# Tuning an antibody Fv against NrdH-redoxin

The target is NrdH-redoxin from Leucobacter: MHVDEGEAREPGTPAAELADYLPRPGSVTVFSAAWCGYCTALKAGLARAGTEVREVMIEEDPAAERIAIAANGGDWLIPTVVFSDGSIRVNPGVRGVSERLQQIDDGV

The starting Fv, with heavy (H:) and light (L:) chains each numbered sequentially: VH: EVQLVESGGGLVQPGGSLRLSCAASGFTFSSSYMNWVRQAPGKGLEWVSYINRFGSSTYYADSVKGRFTISRDNAKNSLYLQMNSLRAEDTAVYYCARFSPMKRGNNDYLSIDYWGQGTLVTVSS VL: DIVMTQSPLSLPVTPGEPASISCRSSQSLLVQNGNNLLDWYLQKPGQSPQLLIYLADNRASGVPDRFSGSGSGTDFTLKISRVEAEDVGVYYCMQNRLPFTFGQGTRLEIK

Backbone model:
């Protein structure tokens, strides 16, 4: 399988750990926590948009926590959204997720 | 009532080792993130180390990396700091500090919201 | 590392008068959701630090409303509208991006 390393590479993100969270094309993995209001809102919005979501609770998943912190440059801001090409968006909102899914579908 | 009680401080020679403990009560320790923060006598605060709730994700200040190890035992409600290759500049009061989600509407970030009373480490020949 | 710079380092105040403490960061602490990753702590004489203000402008539980925080990006201010004797101590700002860093502290004293 070919992966565009330029698009998937984020500073400080463990590449081997991220592989366990890659969703299939058209769906997303969301790193979340029970205390996260934006995460609740994102999940609801993606459900209305018909986007399949795998939710991973960072409080119970240390590798997901490490990935989220690395993607943020040192803080715990969530939701963190992982796409099929290994790209990550921090707190993108429903629109940001939909736009990135379209970009991946278009080959960009 | 939240309680964090540090112990294990004392006098040690340069190059020596100490293990600090922090006993937690009054909250669900296994759900909490933790830090060590130190304060040299008459000086300001310096962050030392972070550990997640499982003990599997840790971070260290550059000044202690490779010499100090943070760990926890959730069954014993205890946080630890193993300090090796101690130097005079490690002389400080060491605080155990709880790191909690701080709610602001839908905005949630982790902040240090509770500190123990500290334990003094003196590194002197 | 993000450098946190406080001023003044010593702040003598007459009881009942206002006080203001500045904290500046070498990098922006504003994250994309509009929060600033900046907390304020008070260390009273002989005590450990206690949280006063989180996320730049939110009072922690039990903190009197004479304390307020403001600012965004790189410039932050802690204000005490009317200083009381119990407010004596050292005030620290702290930024919450790893590695966490503190300002040097501002010693507030009653003159």
């Amino acid at each position: 399988m070919h992966v565009d390393e330029g698009e998937a590479r984020e500073p400080g993100t463990p590449a081997a750990e991220l592989a366990d969270y890659l969703p299939r094309p058209g769906s997303v993995t969301v790193f979340s926590a029970a205390w996260c209001g934006y995460c609740t809102a994102l999940k609801a919005g993606l459900a209305r948009a018909g986007t399949e979501v795998r939710e991973v609770m960072i409080e119970e998943d240390p590798a997901a926590e490490r990935i989220a912190i690395a993607a943020n440059g040192g803080d715990w801001l969530i939701p963190t959204v992982v796409f099929s090409d290994g790209s990550i968006r921090v707190n993108p909102g429903v629109r940001g997720v939909s736009e990135r899914l379209q970009q991946i579908d278009d080959g960009v | 009532e939240v309680q964090l009680v540090e112990s294990g401080g004392g006098l040690v020679q340069p190059g020596g080792s100490l293990r600090l403990s922090c006993a937690a009560s009054g909250f669900t320790f296994s759900s909490s993130y933790m830090n060590w923060v130190r304060q040299a006598p008459g000086k300001g605060l310096e962050w030392v180390s972070y550990i997640n709730r499982f003990g599997s994700s840790t971070y260290y200040a550059d000044s202690v990396k490779g010499r100090f190890t943070i760990s926890r035992d959730n069954a014993k409600n205890s946080l630890y700091l193993q300090m090796n290759s101690l130097r005079a500049e490690d002389t400080a009061v060491y605080y155990c500090a709880r790191f909690s989600p701080m709610k602001r509407g839908n905005n949630d970030y982790l902040s240090i919201d509770y500190w123990g009373q500290g334990t003094l480490v003196t590194v002197s020949s | 590392d993000i450098v946190m710079t406080q001023s003044p380092l010593s702040l003598p105040v007459t009881p009942g008068e206002p006080a203001s403490i500045s904290c500046r960061s070498s990098q922006s602490l504003l994250v994309q959701n509009g929060n600033n990753l900046l907390d304020w702590y008070l260390q009273k004489p002989g005590q450990s630090p206690q949280l006063l203000i989180y996320l730049a402008d939110n009072r922690a539980s039990g903190v009197p409303d004479r304390f307020s925080g403001s600012g965004s990006g790189t410039d932050f201010t802690l204000k005490i509208s009317r200083v009381e004797a119990e407010d004596v101590g050292v005030y620290y700002c702290m930024q919450n991006r790893l590695p966490f860093t503190f300002g040097q502290g501002t010693r507030l004293e009653i003159k």

Every structure and binding verdict here comes from computation, not experiment.

## 1. What happens with glycine in place of H:Asp108 and asparagine in place of L:Gln32?

The pair is expected to reduce affinity. In the starting template, H:Asp108 in CDR-H3 rests against the target's Trp35 and hydrogen-bonds to the Gly37 backbone, while L:Gln32 only grazes Val90 (target residues carry no prefix). The variant cannot be placed reliably. Losing the aspartate's contacts is the likelier cause, though the mutations are not tested separately.

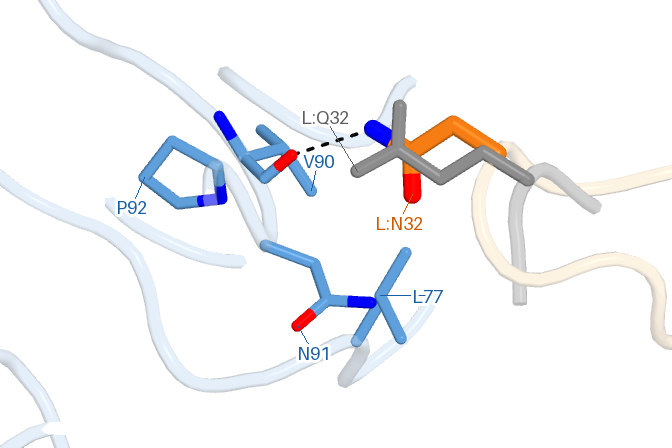
Asparagine in place of L:Gln32 near Val90 and Asn91, with the old side chain gray, the new one orange and target residues blue. Here and below, any dashes link polar atoms that lie close in one sampled model; the text counts only contacts that most of the models share.

## 2. How does asparagine in place of H:Arg53 fare?

It is predicted to be tolerated, with little change either way. The arginine in CDR-H2 lies against Glu59, which the shorter asparagine hardly reaches. Despite the opposite charges, that contact seems to contribute little. The template keeps its arginine.

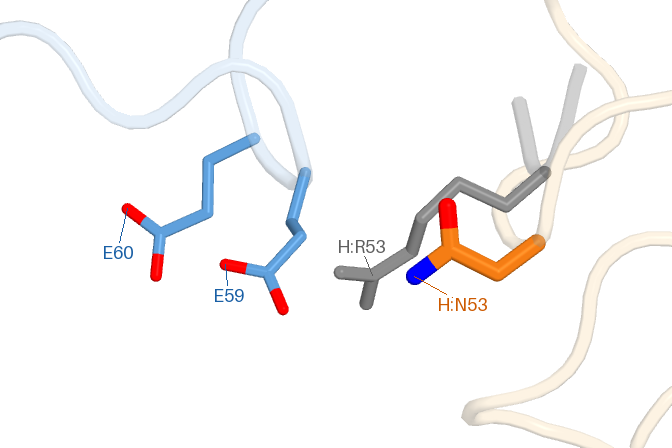
Asparagine in place of H:Arg53, beside Glu59 and Glu60.

## 3. What about tryptophan in place of H:Asp108 and histidine in place of L:Asn33?

The modelled interface deteriorates sharply. No dependable pose emerges to show what replaces the aspartate's contacts with Trp35 and Gly37, or those of L:Asn33 with Leu77. Neither glycine nor tryptophan has the aspartate's carboxylate, which may explain both setbacks, although the histidine could share the blame here.

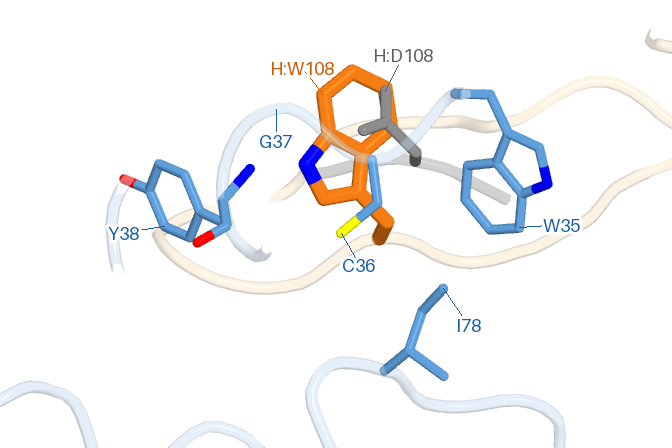
Tryptophan in place of H:Asp108, with Trp35, Gly37 and Tyr38.

## 4. What follows from proline in place of H:Phe54 and phenylalanine in place of H:Leu110?

This variant is far inferior by the score, and its position on the target is uncertain. In the template, H:Phe54 leans on Glu59 and Glu60, and H:Leu110 on Trp76. Proline might distort CDR-H2, or the larger ring might crowd Trp76, but this round cannot distinguish the two.

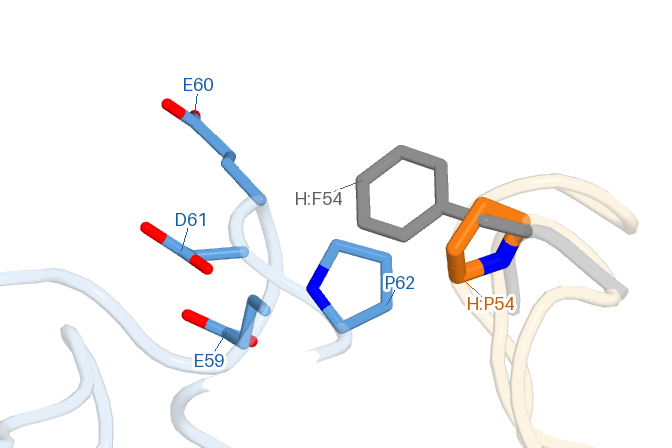
Proline in place of H:Phe54, overlaid on the template's pose near Glu59 and Glu60.

## 5. How do proline in place of H:Leu110 and glutamine in place of L:Val31 fare?

They are expected to enhance affinity, and both enter the template. Where the leucine touched Trp76, the proline sits against Trp35, a natural partner for its compact ring. In CDR-L1, valine only brushed Asp75, whereas the longer, polar glutamine hydrogen-bonds to it and lies against Leu77.

Elsewhere, H:Tyr33 gains a hydrogen bond to Trp35 and H:Ser57 meets Pro62, while H:Tyr109 trades its Leu77 contact for a hydrogen bond to the Trp76 backbone. Either mutation, or both, could drive the gain.

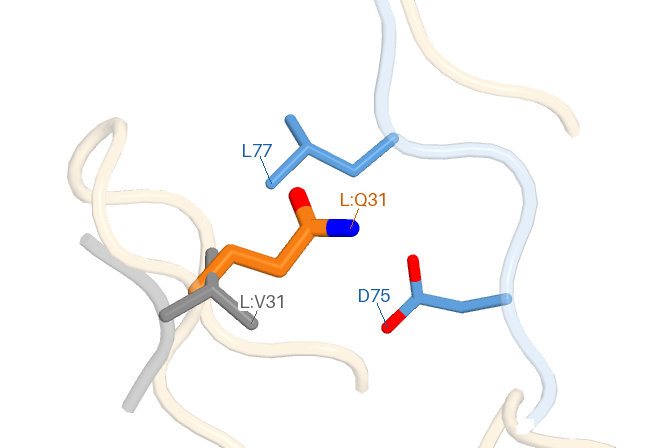
Glutamine in place of L:Val31, beside Asp75 and Leu77.

## 6. What do glycine in place of H:Tyr50 and isoleucine in place of H:Phe99 do?

Together they are predicted to be severely damaging. Both original rings press against Trp76, and the tyrosine also touches and hydrogen-bonds to Glu65. The variant has no trustworthy pose, plausibly because Trp76 loses much of its aromatic cradle.

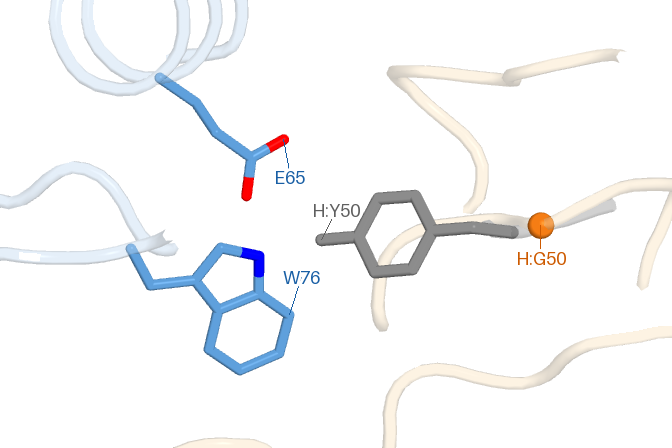
Glycine in place of H:Tyr50, with Glu65 and Trp76.

## 7. What comes of phenylalanine in place of H:Tyr33 and asparagine in place of L:Arg97?

A large drop in affinity is expected. Phenylalanine lacks the hydroxyl suited to the tyrosine's hydrogen bond with Trp35, and neutral asparagine cannot reproduce the salt bridge from L:Arg97, in CDR-L3, to Asp75. Either loss could matter, and the modelled complex is too uncertain to say more.

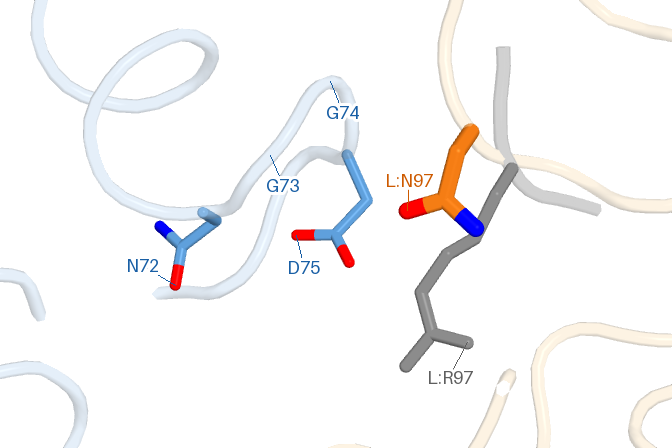
Asparagine in place of L:Arg97, near Gly74 and Asp75.

## 8. What about leucine in place of H:Ser57 and valine in place of L:Leu30?

The modelled interface improves, so both are carried forward. The serine touched Pro62 and hydrogen-bonded to Glu65. Leucine instead lies along Glu65 and Arg66 in the same helix, probably covering the nonpolar stems of these charged side chains, and H:Asn52 picks up a hydrogen bond to Glu65. Neither residue at L:30 makes lasting contact with the target, so the leucine is the more plausible contributor, though it is not isolated.

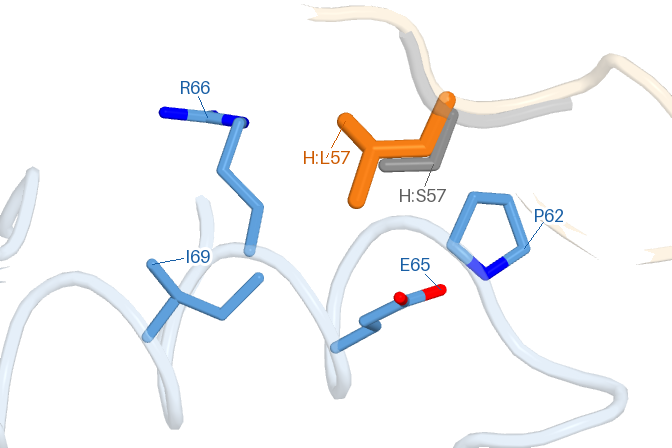
Leucine in place of H:Ser57, with Pro62, Glu65 and Arg66.

## 9. What happens with serine in place of H:Phe54 and asparagine in place of L:Gln32?

The combination is predicted to be advantageous and becomes the template. Serine gives up the phenylalanine's contacts with Glu59 and Glu60. The glutamine had by now formed hydrogen bonds to Val90 and Asn91, and asparagine keeps those to the Val90 backbone and the Asn91 side chain, but not the Asn91 backbone. The pose shifts, costing H:Asn107 its hydrogen bond to Tyr38 and L:Asn33 its contact with Leu77.

These losses do not explain the gain. The result does suggest that the aspartate mutation was the problem in round 1, although the template has changed since.

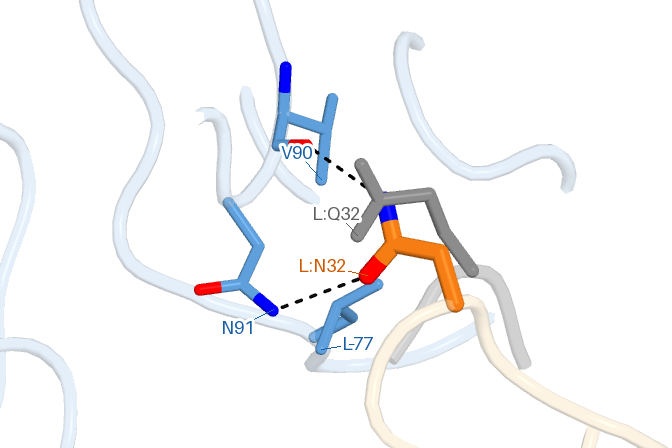
Asparagine in place of L:Gln32, with Leu77, Val90 and Asn91.

## 10. How do threonine in place of H:Ser56 and tryptophan in place of H:Tyr59 fare?

The result is inferior by the score. Threonine meets Pro62 as serine did. The tyrosine, however, rested on Val3, Glu5 and Ile69, and tryptophan only skims the last two. The bigger ring appears to fit less well, though threonine's extra methyl may also cost something.

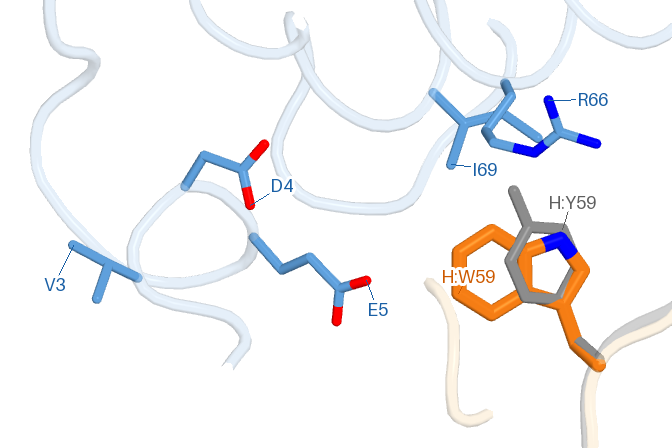
Tryptophan in place of H:Tyr59, near Val3, Glu5 and Ile69.

## 11. What does glycine in place of H:Ser56 do?

This single mutation is expected to enhance affinity, and the template adopts it. Serine sat against Pro62, while glycine makes only glancing contact with Pro62 and Arg66. Added contact is therefore not the explanation. Glycine may let CDR-H2 turn more easily beside the helix, which would also fit threonine's showing in round 10.

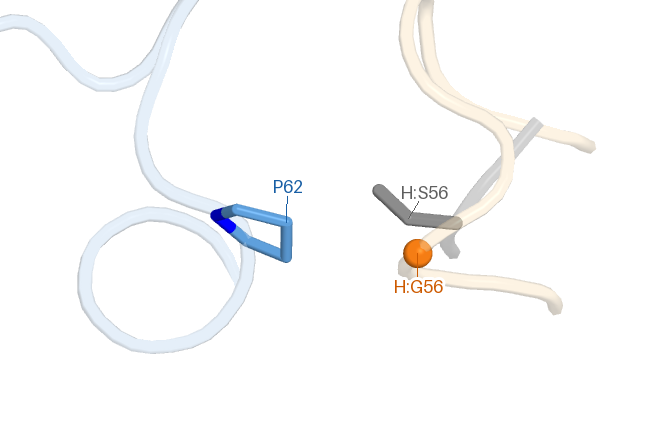
Glycine in place of H:Ser56, beside Pro62.

## 12. What follows from methionine in place of H:Tyr33 and arginine in place of L:Asn96?

The modelled interface deteriorates. Both sites touch the target only lightly: tyrosine grazed Trp35 and Glu59, and methionine grazes Glu65 and Trp76. Arginine brushes Gly74 as well as the asparagine's neighbour Asp75, but forms no salt bridge.

Further off, H:Asn106 loses its hold on Gly37 and Tyr38, including a backbone hydrogen bond. That loss may outweigh new hydrogen bonds from H:Asn107 to the Tyr38 backbone, H:Tyr109 to Asp75, and L:Arg97 to the Asn72 backbone.

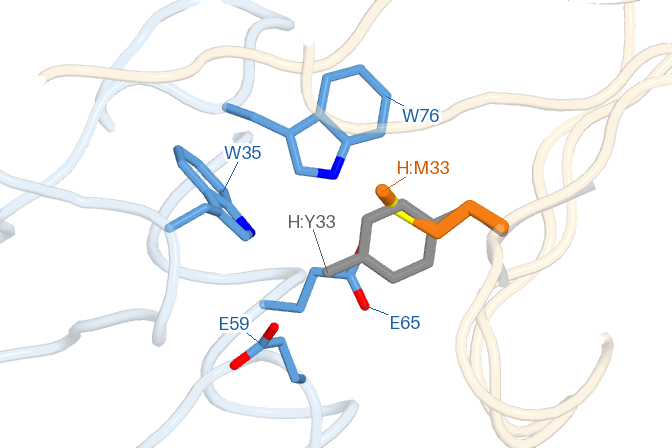
Methionine in place of H:Tyr33, among Trp35, Glu59, Glu65 and Trp76.

## 13. What about phenylalanine in place of H:Asp108 and serine in place of L:Arg97?

Predicted affinity falls steeply, and no reliable pose is found. The mutations replace the aspartate against Trp35 and remove the salt bridge to Asp75. Every variant at either position has fared worse, suggesting that both residues matter, though neither has been changed alone.

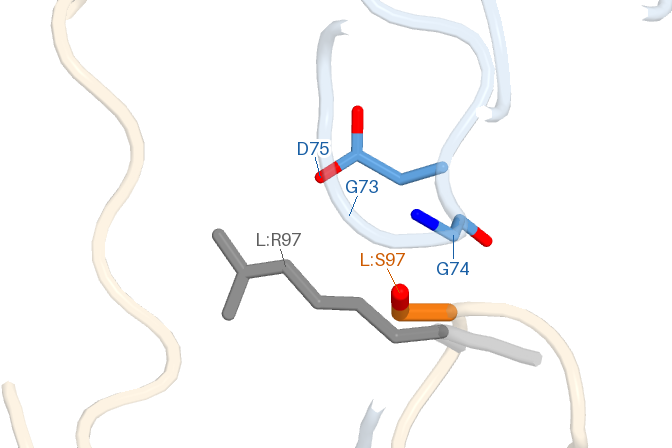
Serine in place of L:Arg97, overlaid on the template's pose near Gly74 and Asp75.

## 14. What do asparagine in place of H:Tyr59 and valine in place of H:Phe99 do?

They are predicted to be highly damaging. The tyrosine covered Ile69 and the phenylalanine met Trp76. With no convincing pose to inspect, a reasonable inference is that the smaller side chains leave these hydrophobic surfaces poorly covered, as isoleucine at H:99 may have in round 6.

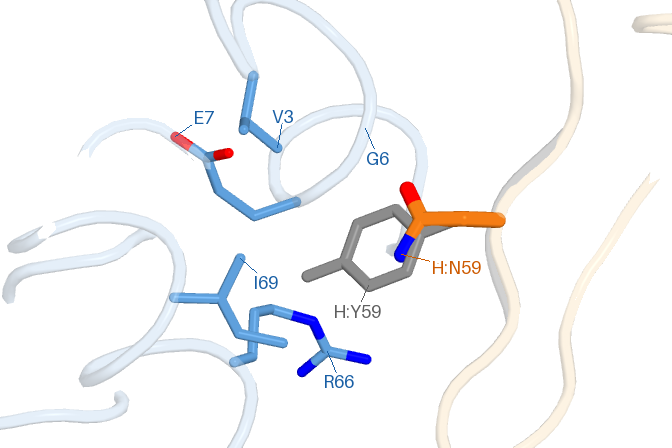
Asparagine in place of H:Tyr59, overlaid on the template's pose near Arg66 and Ile69.

## 15. How do aspartate in place of H:Asn52 and proline in place of H:Tyr59 fare?

The variant is markedly inferior by the score and cannot be positioned with confidence. The asparagine hydrogen-bonded to Glu65, which a negatively charged aspartate would likely repel. Proline removes the ring that covered Ile69 and may also disturb the backbone.

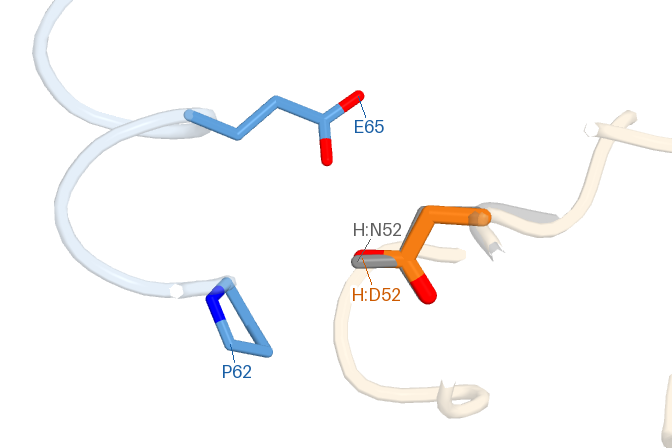
Aspartate in place of H:Asn52, overlaid on the template's pose near Pro62 and Glu65.

## What does this target want from a binder?

The best design is the template from round 11, predicted to bind far better than the start. It carries H:Ser54, H:Gly56, H:Leu57, H:Pro110, L:Val30, L:Gln31 and L:Asn32.

Its sequence is: VH: EVQLVESGGGLVQPGGSLRLSCAASGFTFSSSYMNWVRQAPGKGLEWVSYINRSGGLTYYADSVKGRFTISRDNAKNSLYLQMNSLRAEDTAVYYCARFSPMKRGNNDYPSIDYWGQGTLVTVSS VL: DIVMTQSPLSLPVTPGEPASISCRSSQSLVQNNGNNLLDWYLQKPGQSPQLLIYLADNRASGVPDRFSGSGSGTDFTLKISRVEAEDVGVYYCMQNRLPFTFGQGTRLEIK

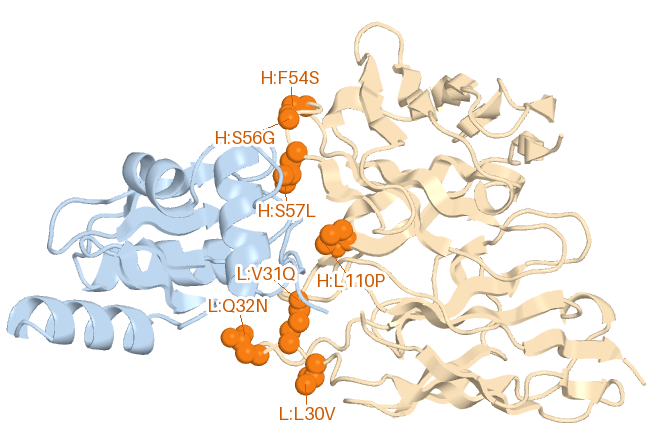
The final complex, with the target pale blue, the binder pale orange and side chains that differ from the start as orange spheres.

The predictions favor surrounding the target's Trp76 with rings and hydrophobic side chains: H:Tyr50, H:Phe99, H:Tyr109, H:Pro110, L:Leu98 and L:Phe100. Trp35 takes H:Pro101, H:Asp108 and H:Pro110, while H:Asn106 holds Gly37 and Tyr38.

The acidic residues suit hydrogen-bond donors and positive charge, with L:Arg97 and L:Gln31 at Asp75, and H:Tyr50 and H:Asn52 at Glu65. Along the Glu65 helix, the models prefer glycine at H:56, leucine at H:57 and tyrosine at H:59. At the edge, the amide of L:Asn32 reaches Val90 and Asn91, whereas contacts with Glu59 and Glu60 look dispensable.

The predictions argue against shrinking the aromatics at Trp76, replacing H:Tyr33, H:Tyr59, H:Asp108 or L:Arg97, and placing negative charge beside Glu65. These warnings all rest on paired mutations, so each residue's share remains an inference.